Researcher: The target is dTTP/UTP pyrophosphatase from Peptostreptococcus.

Target sequence: MRLILASNSPRRKDLMKQAGLDFSVKTSNINERLIEDKLLKNIYEKKPYEQAHDLTRKLSFEKANAALMEICCDNDLECENIVVIGSDTVVVCEEKILGKPLSRQDAYDTLVYLCGKKHRVYTSFCLLSKNKKRIVTSYTEVEFYKYDDKTKDIIKKYVESGAPLDKAGSYGIQDYGSLLVKEIKGDYYTVVGFPISSVYRELKSIDNSET

Starting minibinder: QELTSEELFEAFAEIWREKMEALAFANDEVEDGDDDGPLGKGVTVSYANVDFSEHGRQKREFKQRLKERDQ

Structure prediction before any mutation:
């Protein structure tokens, strides 16, 4: 079984390596914003948690699909015994889906908004082969400390570093943003954006499926 | 206005991407996890059969026809 990660995320690559998985990386140019906008128009009447569920599922598939389609188009023999792994993560607080911030000010406002609240981090991953698709969706509840002088200083430094700018919800739990997190309820790696234990178990299930 | 072979191939690739998406979600089977199961609480799994073999074959055949057109 050849594993292909359809992500350039350093965090996802590191987790794959830590799990002892041999893999290569292949991403394709997909317009994620366009796919997101089209999907949300079709499900705008659903509640935000359901929207996040559907959005991460669709995007995790589309990332894997684009990569697999390129492989299979170029060389039919190469698509034998391949599994492509796509993944996507969104953050939902109250009635808002929180994507990547538009600016440093947006990142600051988002982090202040999350203070003292519980939010959900949804992550889906897609295992896509030539003849089978499997998507696993999970969420973890995250609670931030209340907004006070300490959190204000943390948020200012964090935003000035630029680290929030490429992250859904304007924070990462493995970097300076960890100082904002009071508690999590659920899988830590779902918050990181790659639920590696679930990924590993599903991959082993595929590898053991037949003799 | 004539499209290049590359532009025609890209248009067909997008059509096939959409067909694969539709197939992948049309008969999607969804299972929710529980505290005692292998999936865990708050986990949703879905599964579908897809067929990249047929679409891959059609794309390769179309690509070959474009090469022959350009010769």
């Amino acid at each position: 079984m050849r594993l292909i990660l359809a992500s350039n995320s350093p965090r996802r690559k590191d987790l794959m390596k830590q799990a002892g998985l041999d893999f290569s990386v292949k991403t394709s140019n997909i317009n994620e914003r366009l796919i997101e906008d089209k999907l949300l128009k079709n499900i705008y009447e659903k509640k935000p948690y359901e929207q996040a569920h559907d959005l991460t599922r669709k995007l995790s598939f589309e990332k894997a699909n684009a990569a697999l389609m390129e492989i299979c188009c170029d060389n039919d023999l190469e698509c034998e015994n391949i599994v492509v792994i796509g993944s996507d993560t969104v953050v939902v607080c109250e009635e808002k889906i929180l994507g990547k911030p538009l600016s440093r000010q947006d990142a600051y406002d988002t982090l202040v908004y999350l203070c003292g609240k519980k939010h959900r981090v949804y992550t889906s991953f897609c295992l896509l082969s030539k003849n089978k698709k499997r998507i696993v969706t999970s969420y973890t509840e995250v609670e931030f400390y209340k907004y006070d002088d300490k959190t204000k200083d943390i948020i200012k430094k964090y935003v000035e570093s630029g680290a929030p700018l490429d992250k859904a919800g304007s924070y990462g739990i493995q970097d300076y943003g960890s100082l904002l997190v009071k508690e999590i309820k659920g899988d830590y790696y779902t918050v990181v954006g790659f639920p590696i234990s679930s990924v590993y178990r599903e991959l082993k299930s595929i590898d053991n499926s037949e003799t | 206005q004539e499209l290049t072979s590359e532009e025609l191939f890209e248009a067909f690739a997008e059509i096939w991407r959409e067909k694969m998406e539709a197939l992948a979600f049309a008969n999607d089977e969804v299972e929710d996890g529980d505290d005692d199961g292998p999936l865990g609480k708050g986990v949703t799994v879905s599964y579908a059969n897809v067929d990249f073999s047929e679409h891959g074959r059609q794309k390769r055949e179309f690509k070959q026809r474009l090469k022959e057109r350009d010769q």

Modeller: All structures and binding effects here are predictions from computer-generated interfaces, not measurements.

Researcher: The first candidate changes Gly56 to Phe in the binder's second helix, where glycine makes no consistent target contact. Does this improve complementarity?

Modeller: Yes, predicted binding improves, making this the running best. The ring lies against target Leu68, Met69, Cys72 and Cys79, probably covering a hydrophobic patch that glycine leaves bare.

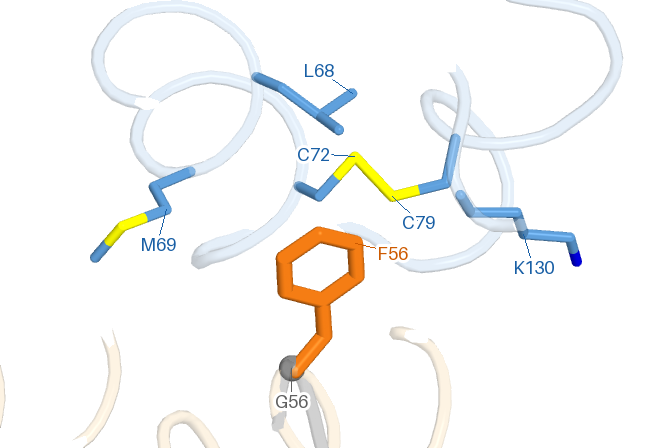
Gly56 to Phe beside target Leu68, Met69, Cys72 and Cys79, with the old residue gray, the new orange and the target's residues blue. These views use one predicted model apiece and draw its polar contacts as dashes; the discussion ignores those that don't recur across predictions.

Researcher: Binder Phe25, in the first helix, rests against target Phe61 and Ile135. Does Phe25 to Ala weaken binding?

Modeller: Yes, predicted binding is far weaker, so Phe25 stays. The candidate cannot be placed reliably on the target, plausibly because a methyl group cannot fill the ring's hydrophobic space.

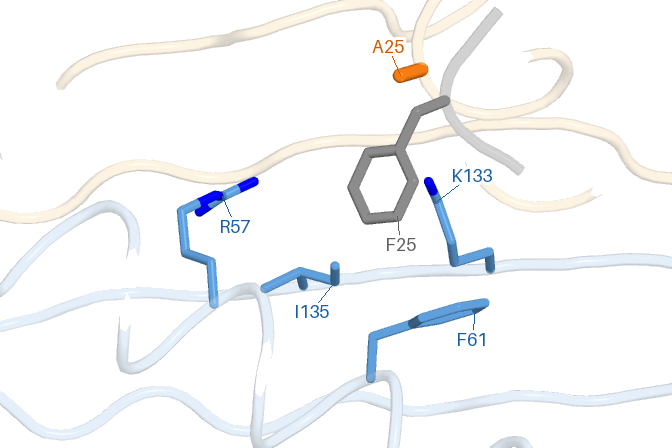
Phe25 to Ala, with target Phe61 and Ile135.

Researcher: Ser53, in the binder's second helix, only grazes target Lys130. How do you rate Ser53 to Asp?

Modeller: Most likely neutral for predicted binding, so serine stays. Aspartate forms a salt bridge with Lys130, but the cost of shedding water may cancel the attraction.

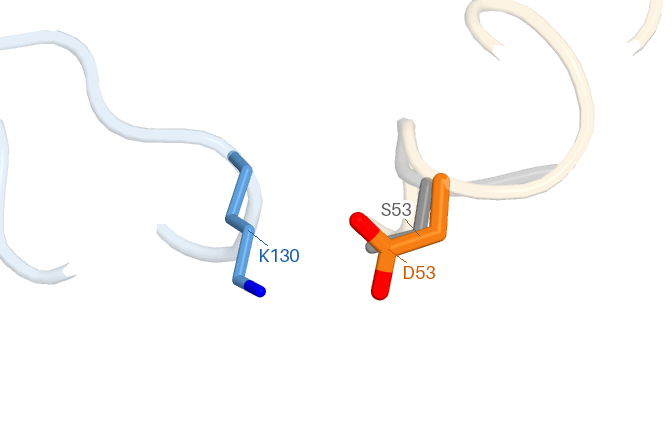
Ser53 to Asp, with target Lys130.

Researcher: Binder loop residue Asp28 forms salt bridges with target Arg57 and Lys133. Does Asp28 to Glu bind more tightly or more loosely than the running best?

Modeller: More tightly, by prediction, and Glu28 is carried forward alongside Phe56. The partners are unchanged, so the longer side chain may simply reach them with better geometry.

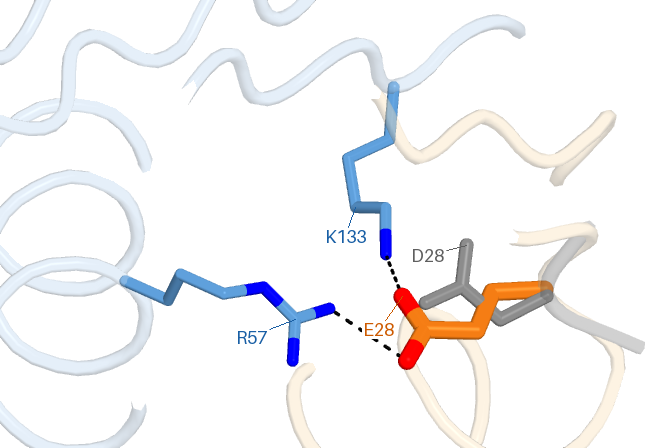
Asp28 to Glu, with target Arg57 and Lys133.

Researcher: In the binder's second helix, Phe52 touches target Leu68, Leu128 and Lys130, with a backbone hydrogen bond to the last. Does Phe52 to Val improve the fit?

Modeller: No, modelled binding worsens, and Phe52 remains. Valine keeps the Lys130 interactions but loses the leucines, probably because it is too short. Binder Met20 also loses contact with target Met69.

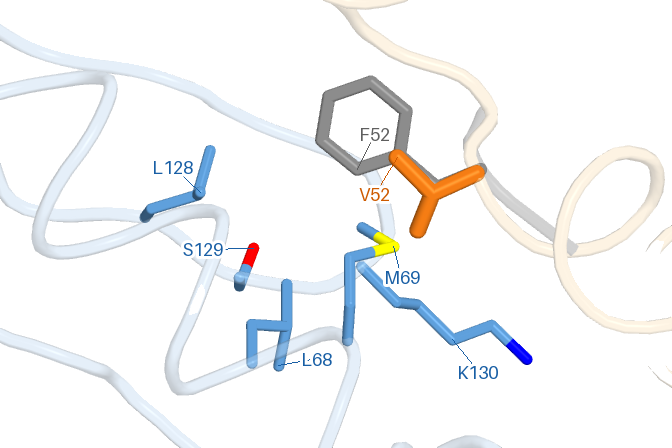
Phe52 to Val, with target Leu68, Leu128 and Lys130.

Researcher: Glu21, in the binder's first helix, pairs with target Lys58, touches Phe61 and sits near the like-charged Glu62. Does Glu21 to Lys make a weaker binder?

Modeller: No, predicted binding is about the same, so Glu21 stays. Lysine keeps the Phe61 contact and bridges to Glu62 instead of Lys58, while binder Arg17 loses its own bridge to Glu62. That looks like an exchange of charge pairs with little net gain.

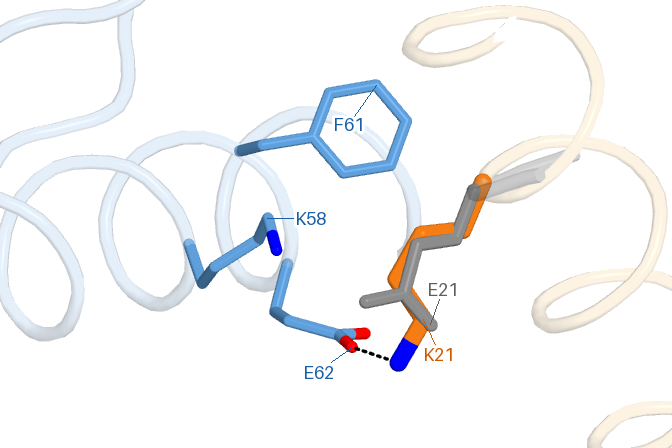
Glu21 to Lys, with target Lys58, Phe61 and Glu62.

Researcher: Binder loop residue Val50 lies against target Asn131 and Lys132, with a backbone hydrogen bond to Asn131. How does Val50 to Phe rate?

Modeller: Most likely beneficial: computed binding improves, and this becomes the running best. Phenylalanine keeps those interactions and also reaches target Leu128, Lys130 and Lys133. The broader coverage probably explains the gain, although binder Phe52 gives up its Leu128 contact.

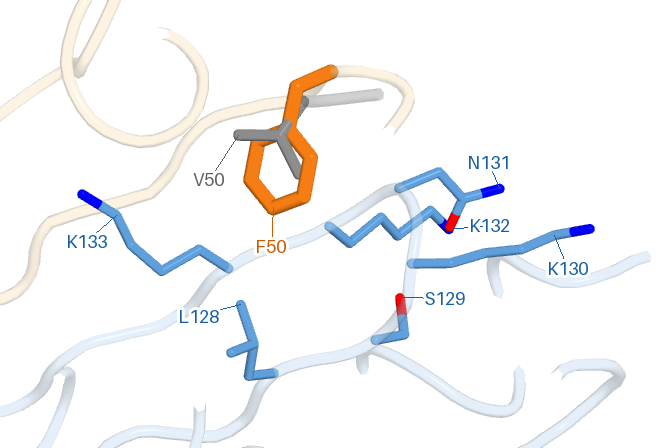
Val50 to Phe, with target Leu128 through Lys133.

Researcher: Thr44, in the binder's second strand, touches and hydrogen-bonds to target His53, while its backbone pairs with target Thr137. Is binding tighter or looser with Thr44 to Leu?

Modeller: Far looser in the prediction, so Thr44 is retained. The binder shifts, and leucine meets target Lys132 and Arg134 instead. Losing the hydroxyl may remove an interaction that helps align the strand.

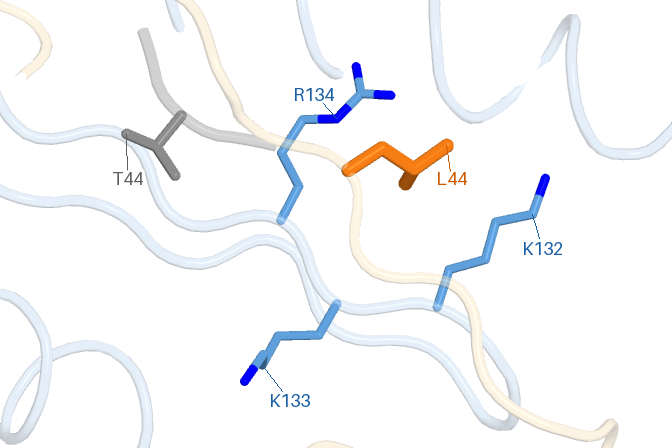
Thr44 to Leu, with the old binder laid onto the new pose beside target Lys132, Lys133 and Arg134.

Researcher: Binder Phe50 now covers target Leu128 and Lys130 through Lys133. Does Phe50 to Thr improve complementarity?

Modeller: No, predicted binding worsens, so Phe50 stays. Threonine adds hydrogen bonds to the backbone of Asn131 and Lys132, but its packing shrinks to Asn131. Together with the valine result, this suggests that the site rewards a broad surface more than added polar bonds.

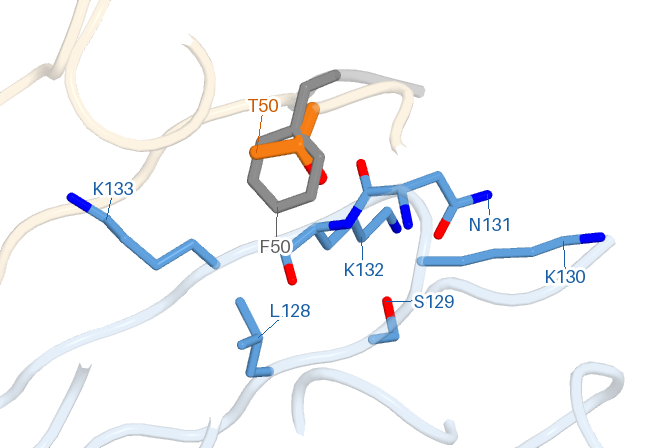
Phe50 to Thr, with target Leu128 through Lys133.

Researcher: Tyr47, in the binder's second strand, only brushes target Lys133 and Arg134. Does Tyr47 to Trp weaken binding?

Modeller: Yes, it is predicted to be far weaker, and tyrosine stays. No dependable bound arrangement emerges, and tyrosine's faint contacts do not explain so large a loss.

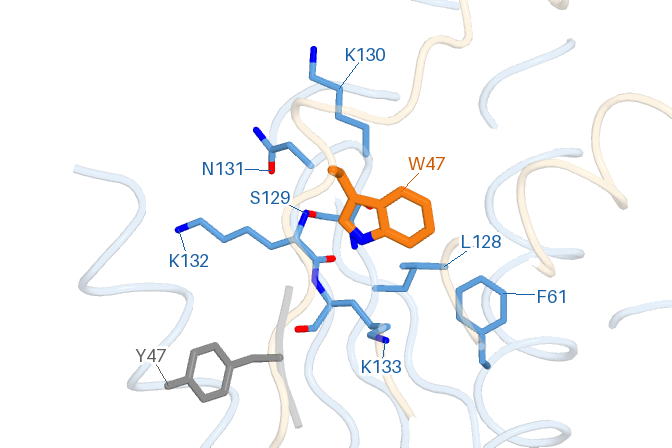
Tyr47 to Trp, laid onto the earlier design's pose, with target Phe61 and Leu128 through Lys133.

Researcher: At that same position beside target Lys133 and Arg134, how do you rate Tyr47 to Phe?

Modeller: Most likely very harmful to predicted binding, so the running best stands. Again the binder's placement is uncertain. Both replacements lack tyrosine's hydroxyl, which might support the binder's own structure, but that is conjecture.

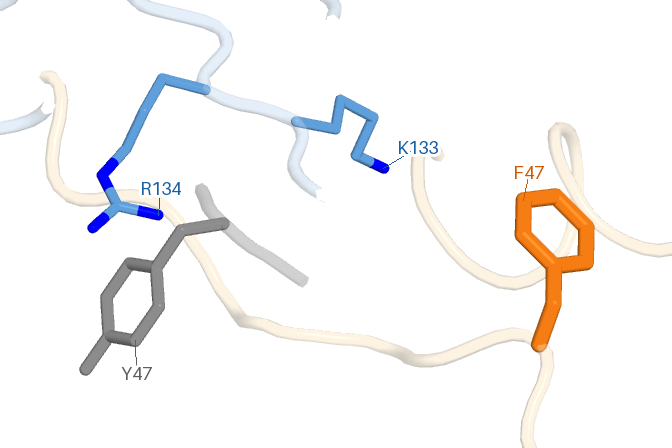
Tyr47 to Phe, laid onto the earlier design's pose, with target Lys133 and Arg134.

Researcher: Binder Ser53 still has only glancing contact with target Lys130. Does Ser53 to Ala bind more tightly or more loosely?

Modeller: Far more loosely, as modelled, so serine remains. The candidate finds no convincing position on the target. Since aspartate is tolerated, this spot may need a polar side chain, though the contacts alone do not establish why.

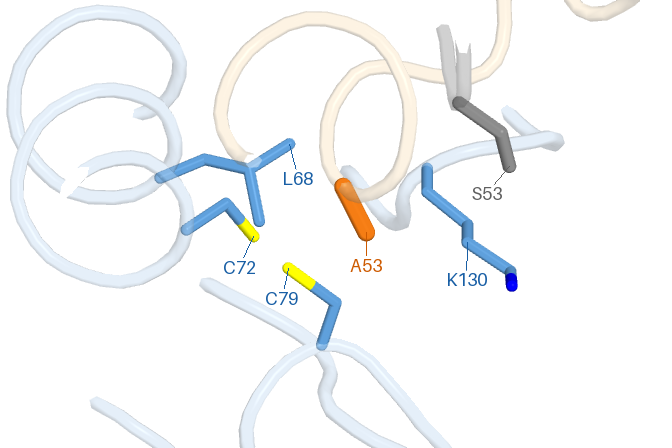
Ser53 to Ala, laid onto the earlier design's pose, with target Leu68, Cys72, Cys79 and Lys130.

Researcher: Glu28 in the binder's loop bridges to target Arg57 and Lys133. Does Glu28 to Leu improve the fit?

Modeller: No, predicted binding is far worse, and Glu28 stays. Leucine loses the salt bridges and only skims Lys133. These positive partners appear to need a negative charge, which both aspartate and glutamate supply.

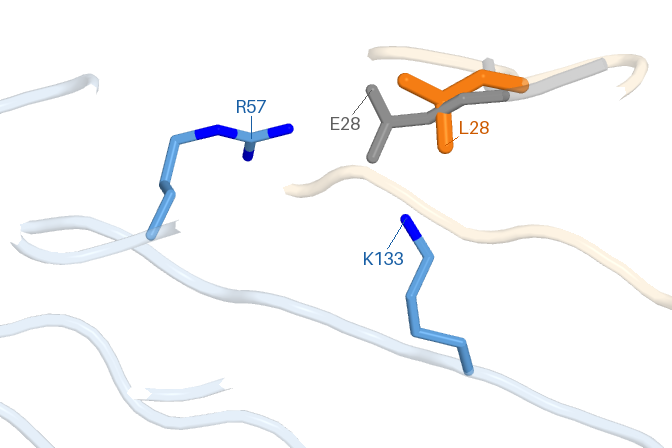
Glu28 to Leu, with target Arg57 and Lys133.

Researcher: In the binder's second strand, Ser46 and Ala48 make backbone hydrogen bonds with target Ile135 and Lys133, respectively. Do Ser46 to Trp and Ala48 to Gln together weaken binding?

Modeller: No, expected binding is about unchanged, and neither is kept. The backbone bonds persist, and tryptophan leans against target Arg57 and Ile135. Elsewhere, binder Glu14 gains a salt bridge to target Lys38, while binder Thr44 loses its hold on target His53. Gains and losses may balance, but the mutations cannot be judged separately.

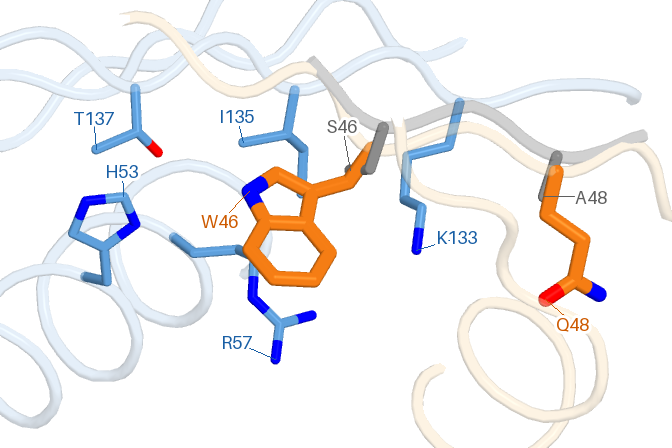
Ser46 to Trp and Ala48 to Gln, with target His53, Arg57, Lys133 and Ile135.

Researcher: Trp16, in the binder's first helix, has no lasting target contact, while Lys59, in its second, touches target Cys73. How do you rate Trp16 to Met with Lys59 to Leu?

Modeller: Most likely very beneficial: predicted binding is far better, and this becomes the running best. Both new residues only graze target Met69, and Leu59 also brushes Cys73. Some contacts shift elsewhere, including the loss of binder Phe52's contact with target Leu68. None of this explains so large a gain, and neither mutation can take the credit alone.

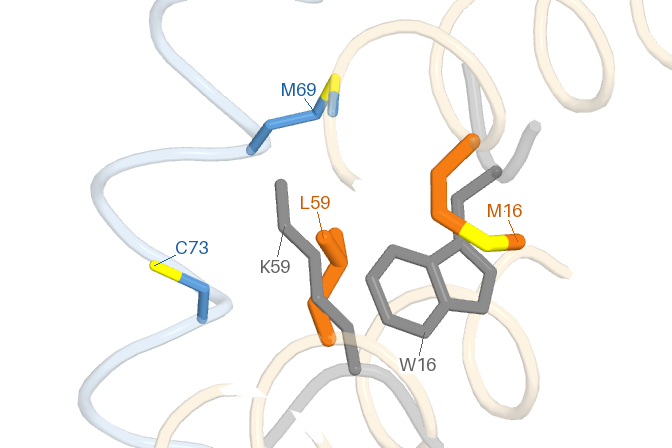
Trp16 to Met and Lys59 to Leu, with target Met69 and Cys73.

Researcher: Which candidate is best overall?

Modeller: The one combining Gly56 to Phe, Asp28 to Glu, Val50 to Phe, Trp16 to Met and Lys59 to Leu. It is predicted to bind far better than the start, with a confidently modelled interface.

Final sequence: QELTSEELFEAFAEIMREKMEALAFANEEVEDGDDDGPLGKGVTVSYANFDFSEHFRQLREFKQRLKERDQ

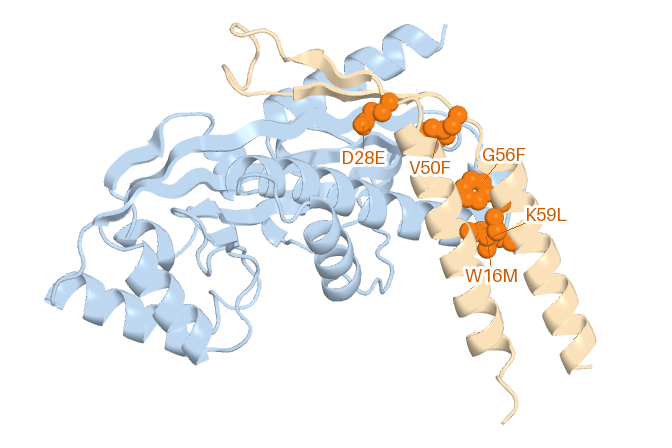
The whole final complex, with the target pale blue, the binder pale orange and side chains that differ from the start as orange spheres.

Researcher: What does this target want from a binder?

Modeller: The predictions favor aromatic rings at binder position 25 against target Phe61 and Ile135, at 50 over target Leu128 and the following loop, and at 56 on the patch around target Leu68 and Met69. Phenylalanine also beats valine at binder position 52. Position 28 does best with an acid, preferably glutamate, facing target Arg57 and Lys133. Binder positions 44, 46 and 48 pair their backbones with the target's strand, with threonine preferred over leucine at 44. Binder Met16 and Leu59 are favored as a pair.

The predictions argue against shrinking those rings, putting nonpolar residues at binder positions 28, 44 or 53, or replacing Tyr47. They also suggest that a new salt bridge need not help, and that a residue with little target contact is not necessarily safe to change.